Engineer: The target is a type II toxin-antitoxin system RelE/ParE family toxin from Bacteroidota: MALKIEWTANAIEDYKQVVDYLLKEWPLKVAADFVNNLEERVDNLNSFPNIGMASLKDPSIRSIVITKHNKLYYRNSPGKIEILGIFDTRQSPGKNKYD

The starting nanobody, numbered sequentially, is: QVQLAETGGGLVQPGGARTLSCAASESISSLYLMGWYRQAPGKPRELVAEIFSNGATSYGDSLKGRFTISRDNAANTVNLQMNNLAPEDTALYYCNAWGITDEIGRDYWGQGTQVTVSS

This is the structural model for those sequences.
């Protein structure tokens, strides 16, 4: 049975904020490339749900690199992948509530 | 310009069910996110459900699995199945789309359809 991928409301907001930033500061193609890369990496979680690096704070939470500057955090649960947020890796480590 | 049209609203008894549909003027496979928000009188607008073009979903926290969003590519609609409706579900329900394949980052809104749950 294929895994169900769900996004939290926070994750949707993070995603839209990254896209808004890219559209403000970069050409449209940069934002489009981010969106397409993100979708592809999330789709790969259906096949490889444990590919991400596990959080020491909560082993059910994992992260994958989306770009040089962004990690996506997800929870691998029975029957579903829950996308929890997207974190800019240039921010202070103390603001990252998943690591 | 994406135009969105909601159908399926109306009066329903407590415990009842209802399906809302949103038809889009563009192919729904070219819209990154489509979904539903609602606004009850005196309350802020809140997320009900969203679905990505690839089928991934998001649900508002307060809905506790009573609502299901789905895509119907043949009908070119995004549908919200609402079950076990209660008076607190009374609200104006808005269809939303965010982005198209070539124009990301833009929100499009329908005019809303009223769902009223009464005894």
């Amino acid at each position: 049975m294929a895994l169900k991928i769900e996004w939290t409301a926070n994750a949707i907001e993070d995603y839209k904020q990254v896209v808004d930033y890219l559209l403000k500061e970069w050409p449209l193609k940069v934002a489009a490339d981010f969106v397409n890369n993100l979708e592809e990496r999330v789709d790969n979680l259906n096949s490889f749900p444990n590919i991400g690096m596990a959080s020491l704070k909560d082993p059910s939470i994992r992260s994958i690199v989306i770009t040089k500057h962004n990690k996506l955090y997800y929870r691998n649960s029975p029957g579903k992948i829950e996308i929890l947020g997207i974190f800019d890796t240039r921010q202070s480590p103390g603001k990252n509530k998943y690591d | 310009q994406v135009q969105l049209a909601e159908t399926g609203g109306g009066l329903v008894q407590p415990g009842g069910a209802r399906t809302l549909s949103c038809a889009a003027s563009e192919s729904i496979s070219s819209l990154y996110l489509m979904g539903w928000y609602r606004q009850a009188p005196g309350k802020p607008r809140e997320l009900v459900a969203e679905i990505f073009s690839n089928g991934a979903t998001s649900y508002g926290d307060s809905l506790k699995g009573r609502f299901t969003i789905s895509r119907d590519n043949a009908a070119n609609t995004v549908n919200l199945q609402m079950n076990n409706l209660a008076p607190e579900d009374t609200a104006l329900y808005y269809c939303n789309a965010w982005g198209i394949t070539d124009e990301i980052g833009r929100d499009y809104w329908g005019q809303g359809t009223q769902v009223t749950v009464s005894s």

Analyst: All structures and binding effects here are computed, not measured.

Engineer: What happens with the binder's phenylalanine 52 to arginine and tyrosine 59 to arginine, both in CDR2?

Analyst: The pair is predicted to be very damaging. Phe52 packs against the target's Trp7, Ile12 and Tyr15, while Tyr59 only grazes Glu6 and Trp7. The variant has no reliable pose. Charge may suit that hydrophobic patch poorly, but the edits cannot be separated.

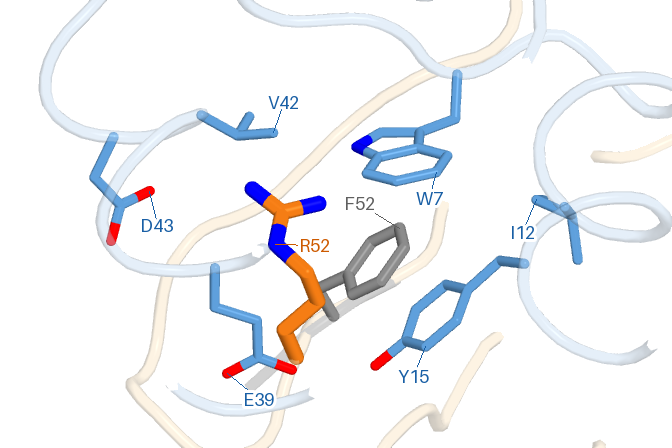
Phenylalanine 52 to arginine near target Trp7, Ile12 and Tyr15, with the old side chain gray, the new orange and target residues blue. Throughout, dashed lines are the polar contacts of just the one model drawn; only those that persist from model to model count as bonds in the text.

Engineer: And asparagine 54 to proline, in CDR2?

Analyst: The modelled interaction gets much weaker. Asn54 only brushes the target's Glu39 and Asp43, yet the variant cannot be placed confidently. Proline's rigid backbone may distort the loop.

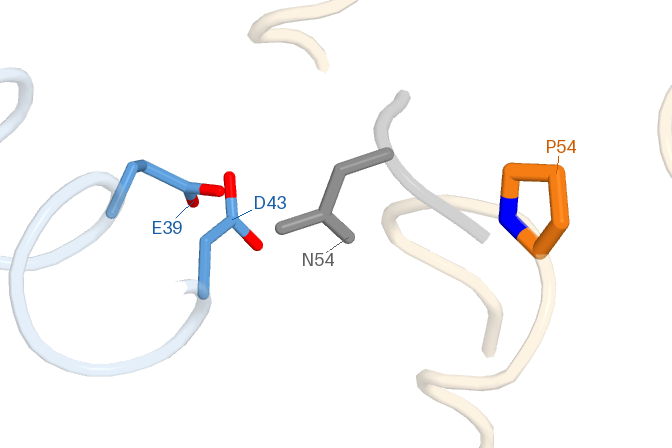
Asparagine 54 to proline, overlaid on the earlier pose, near target Glu39 and Asp43.

Engineer: What about tyrosine 32 to aspartate, in CDR1?

Analyst: That is predicted to be severely damaging. Tyr32 rests on the target's Val35, and with aspartate no dependable pose emerges. A short, charged side chain is probably a poor cover for valine.

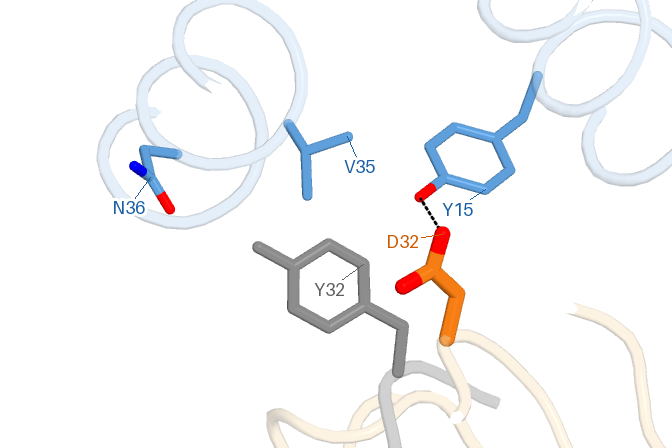
Tyrosine 32 to aspartate near target Tyr15, Val35 and Asn36.

Engineer: How does glycine 105 to serine fare, in CDR3?

Analyst: The modelled interaction gets stronger. Glycine hardly meets the target's Asp20 and Leu23, whereas serine hydrogen-bonds to Asp20. A small hydroxyl group suits a carboxylate, which likely explains the gain. Ser105 joins the baseline.

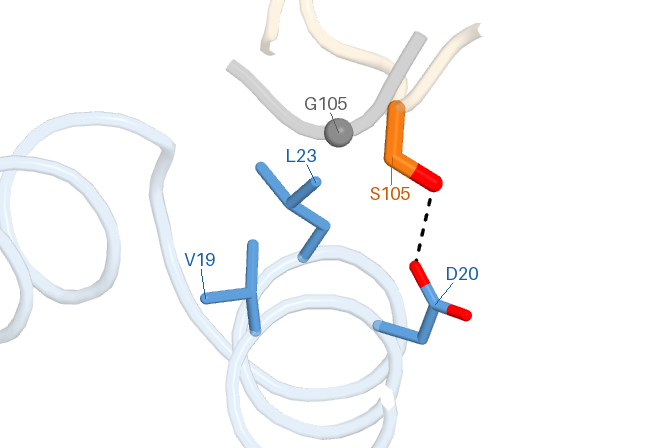
Glycine 105 to serine near target Val19, Asp20 and Leu23.

Engineer: Next door, isoleucine 104 to valine?

Analyst: It is predicted to be tolerated, with little change. Either residue only skims the target's Leu23, so trimming a carbon presumably costs little. The baseline keeps isoleucine.

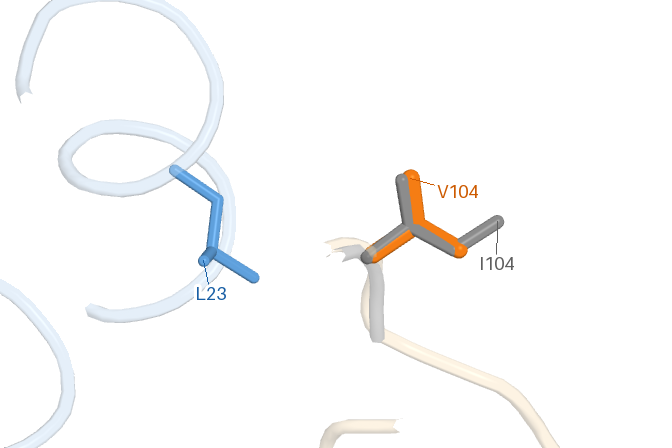
Isoleucine 104 to valine near target Leu23.

Engineer: Suppose CDR3 takes tryptophan 98 to tyrosine and isoleucine 100 to methionine?

Analyst: Together they make the modelled interaction far weaker. Trp98 lies against the target's Tyr15, Lys16 and Val19. Tyrosine hydrogen-bonds to Asp20 and the Lys16 backbone but gives up Tyr15, as does the binder's Leu33. Met100 keeps isoleucine's contacts with target Val19, Leu23 and Leu28, adding Ala31, Ala32 and Val35. Uncovering Tyr15 may outweigh those additions, though neither edit is isolated.

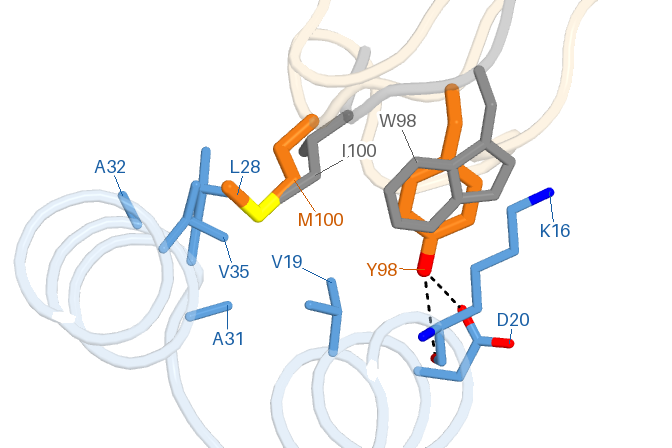
Tryptophan 98 to tyrosine and isoleucine 100 to methionine near target Lys16, Val19, Asp20, Leu28 and Val35.

Engineer: What does phenylalanine 52 to valine do alone?

Analyst: The prediction is heavy damage. Valine keeps the target's Trp7 but loses Ile12 and Tyr15. The binder's Trp98 also leaves Tyr15, although its Leu33 gains target Lys16. Valine seems too short to fill this hydrophobic patch.

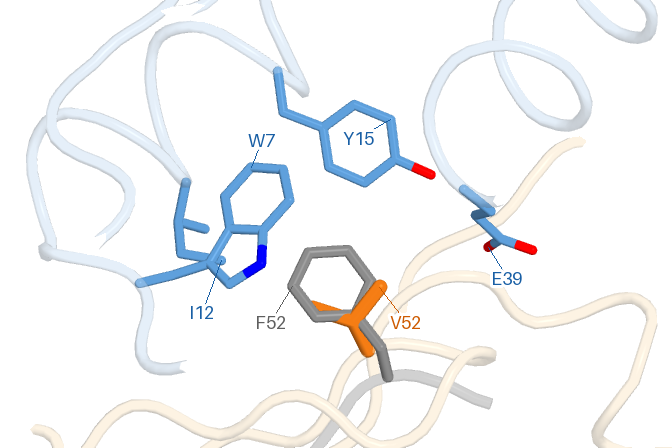
Phenylalanine 52 to valine near target Trp7, Ile12 and Tyr15.

Engineer: And tyrosine 32 to isoleucine with serine 58 to proline, in CDR2?

Analyst: The modelled interaction weakens sharply. Ile32 touches target Tyr15 as well as Val35. Pro58 keeps target Ile12 but loses serine's packing on Trp7 and hydrogen bond to its backbone. The binder's Tyr59 gains Glu6, but Thr57 loses its backbone bond to Ile5, and Trp98 leaves Tyr15. Proline cannot donate a hydrogen bond and may disrupt pairing with the target's strand, though isoleucine could contribute.

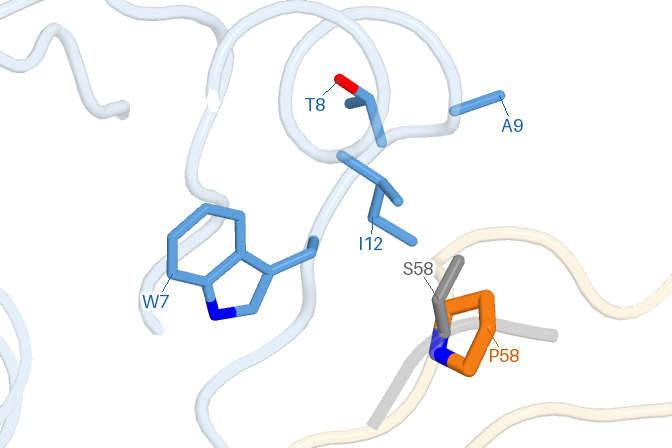
Serine 58 to proline near target Trp7, Thr8, Ala9 and Ile12.

Engineer: How about tyrosine 32 to phenylalanine with serine 105 to glycine?

Analyst: This round is predicted to be highly damaging, with no trustworthy pose. Glycine removes the hydroxyl suited to target Asp20, but the starting design also has glycine there. Phenylalanine could still cover Val35, so the contacts leave the size of the loss unexplained.

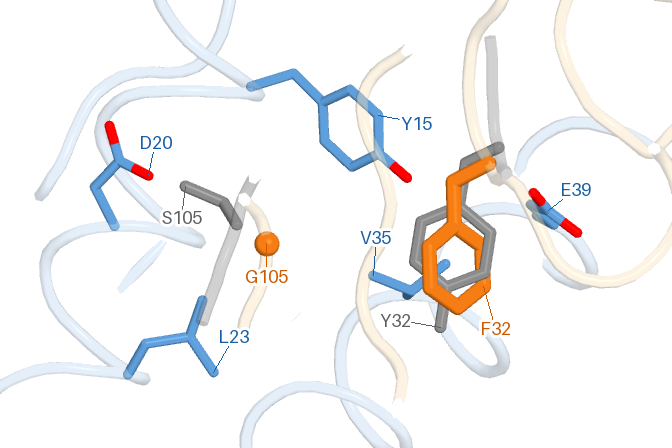
Tyrosine 32 to phenylalanine and serine 105 to glycine near target Asp20, Leu23 and Val35.

Engineer: Then tyrosine 32 to threonine with tryptophan 98 to glutamate?

Analyst: A much weaker modelled interaction results, and the pose is uncertain. The rings that cover target Val35, Tyr15 and Val19 give way to smaller, polar groups. Lost hydrophobic packing at either position could be responsible.

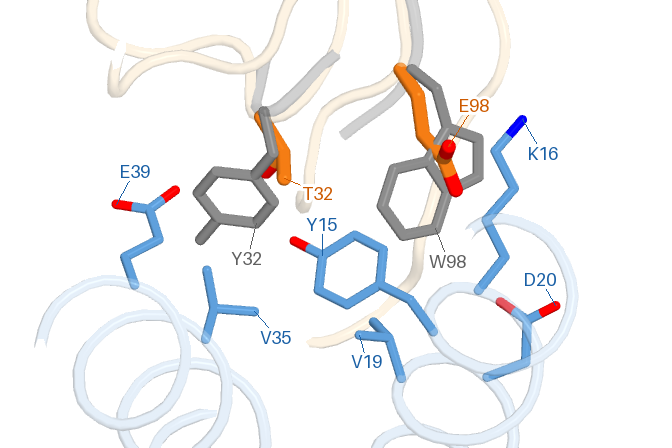
Tyrosine 32 to threonine and tryptophan 98 to glutamate, overlaid on the earlier pose, near target Tyr15, Lys16, Val19 and Val35.

Engineer: What comes of threonine 57 to alanine, in CDR2, with tryptophan 98 to phenylalanine?

Analyst: They are predicted to be strongly damaging, leaving no convincing pose. Thr57 bonds backbone to backbone with target Ile5 and Trp7. Alanine could too, but it favors strands less, while phenylalanine offers the helix around Tyr15 a smaller ring. Either might matter.

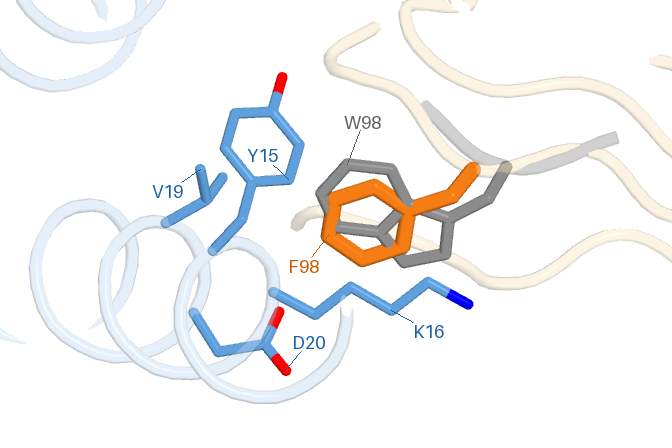
Tryptophan 98 to phenylalanine near target Tyr15, Lys16, Val19 and Asp20.

Engineer: And isoleucine 28 to valine, in CDR1, with asparagine 54 to glycine?

Analyst: The combination is predicted to be advantageous, and both edits enter the baseline. Neither residue at position 28 steadily contacts the target. Asn54, by now hydrogen-bonded to target Asp43, becomes a glycine that just grazes Glu39. The contacts don't explain the gain. Glycine may ease a turn that proline strains, but its effect is not isolated.

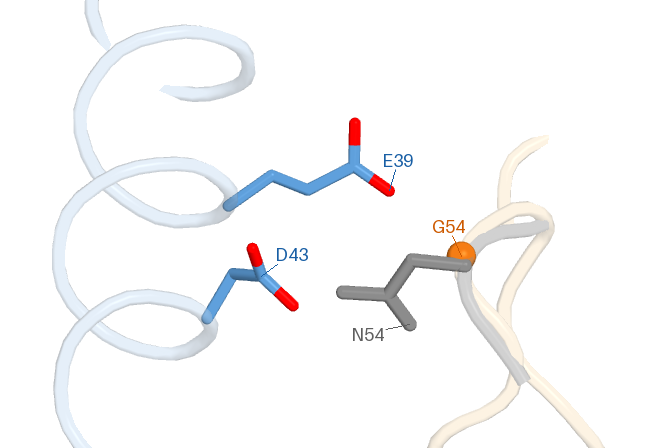
Asparagine 54 to glycine near target Glu39 and Asp43.

Engineer: What about leucine 33 to isoleucine, in CDR1?

Analyst: The modelled interaction stays about level. Leucine packs against target Ile12 and Tyr15, while isoleucine keeps just Tyr15. Similar hydrophobic bulk apparently suffices, and leucine stays.

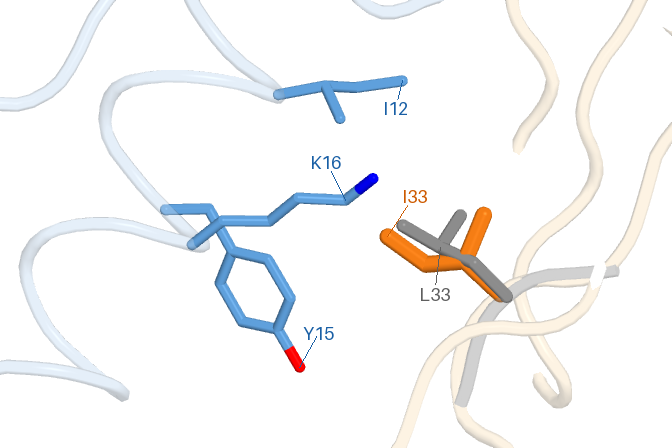
Leucine 33 to isoleucine near target Ile12, Tyr15 and Lys16.

Engineer: How does phenylalanine 52 to methionine compare?

Analyst: Methionine is predicted to be tolerated, with no clear gain. It loses target Ile12 but holds Trp7 and Tyr15, and the binder's Leu33 picks up Lys16. Unlike valine, it reaches Tyr15, suggesting that hydrophobic reach matters more than aromaticity. The baseline retains phenylalanine.

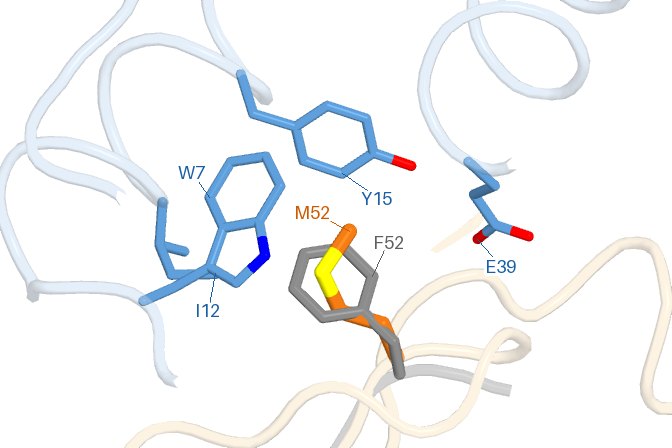
Phenylalanine 52 to methionine near target Trp7, Ile12 and Tyr15.

Engineer: And tyrosine 32 to methionine with alanine 56 to valine, in CDR2?

Analyst: The modelled interaction gets weaker. Met32 adds target Tyr15 to Val35, and Val56 packs against Ile5 as alanine does. Target Lys16 gains packing from the binder's Leu33 and a salt bridge from Glu50. However, Thr57 loses its backbone bond to target Ile5, and Ile100 leaves Leu28. Either edit may shift the binder's seating.

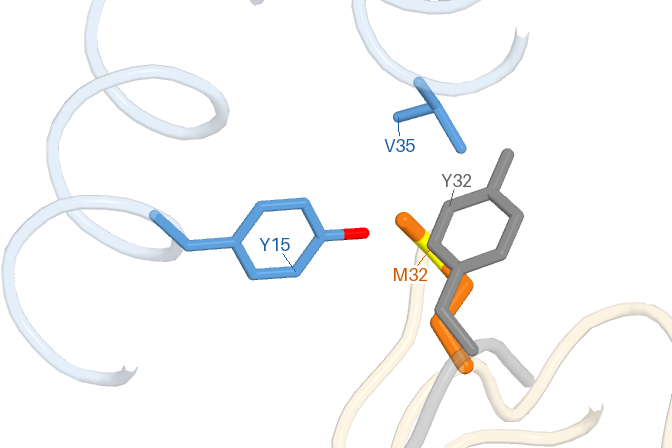
Tyrosine 32 to methionine near target Tyr15 and Val35.

Engineer: What follows from tyrosine 32 to tryptophan with isoleucine 100 to tyrosine?

Analyst: These are predicted to be damaging. Trp32 spreads from target Val35 onto Val19 and Ala32, while Tyr100 keeps Leu23 and Leu28 but loses Val19. The binder's Phe52 gains target Glu39. The larger rings may compete for space around Val19, though their separate effects are unknown.

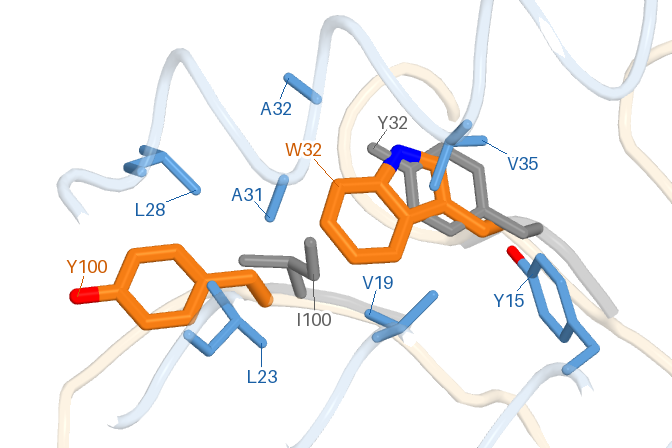
Tyrosine 32 to tryptophan and isoleucine 100 to tyrosine near target Val19, Leu23, Leu28, Ala32 and Val35.

Engineer: And serine 53 to arginine with alanine 56 to serine, both in CDR2?

Analyst: The modelled interaction strengthens, and both are carried forward. Ser53 hydrogen-bonds to target Glu39; arginine forms a salt bridge there and hydrogen-bonds to Asn36. Ser56 preserves the packing against target Ile5 and adds a hydrogen bond to Trp7. Both plausibly satisfy polar groups beside the hydrophobic patch, so neither gets sole credit.

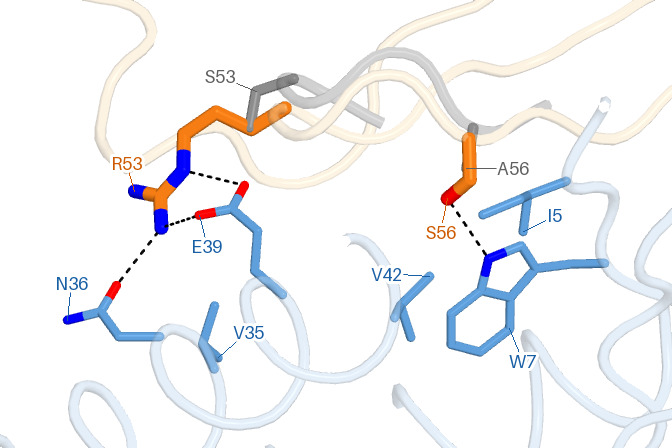
Serine 53 to arginine and alanine 56 to serine near target Ile5, Trp7, Asn36 and Glu39.

Engineer: Which design comes out best overall?

Analyst: That last baseline, carrying Val28, Arg53, Gly54, Ser56 and Ser105. Its predicted binding is far stronger than the start's, with a confidently modelled interface: QVQLAETGGGLVQPGGARTLSCAASESVSSLYLMGWYRQAPGKPRELVAEIFRGGSTSYGDSLKGRFTISRDNAANTVNLQMNNLAPEDTALYYCNAWGITDEISRDYWGQGTQVTVSS

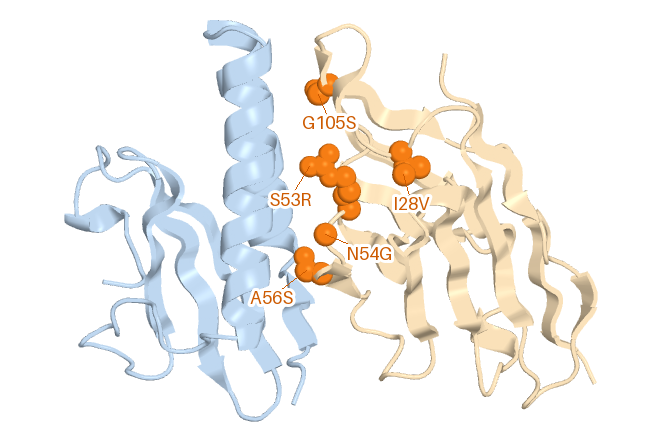
The final complex, with the target pale blue, the binder pale orange and side chains differing from the start as orange spheres.

Engineer: What does this target want from a binder?

Analyst: The predictions favor a hydrophobic core with polar partners around it. Binder position 52 needs a large nonpolar side chain, phenylalanine or methionine, reaching target Trp7 and Tyr15. Trp98 covers target Tyr15, Lys16 and Val19, Ile100 covers Val19, Leu23 and Leu28, and Tyr32 covers Val35. Every replacement of these binder residues, Trp98, Ile100 and Tyr32, fares worse, though mostly in paired edits.

Along the target's strand, the predictions favor Thr57's backbone pairing with Ile5 and Trp7, flanked by serines at 56 and 58. They also favor serine at 105 facing target Asp20, and designs with arginine at 53 facing Glu39 and glycine at 54. They disfavor proline in CDR2, a short side chain at 52, charge in place of the aromatic residues, and extra contacts gained at the expense of core packing or strand pairing.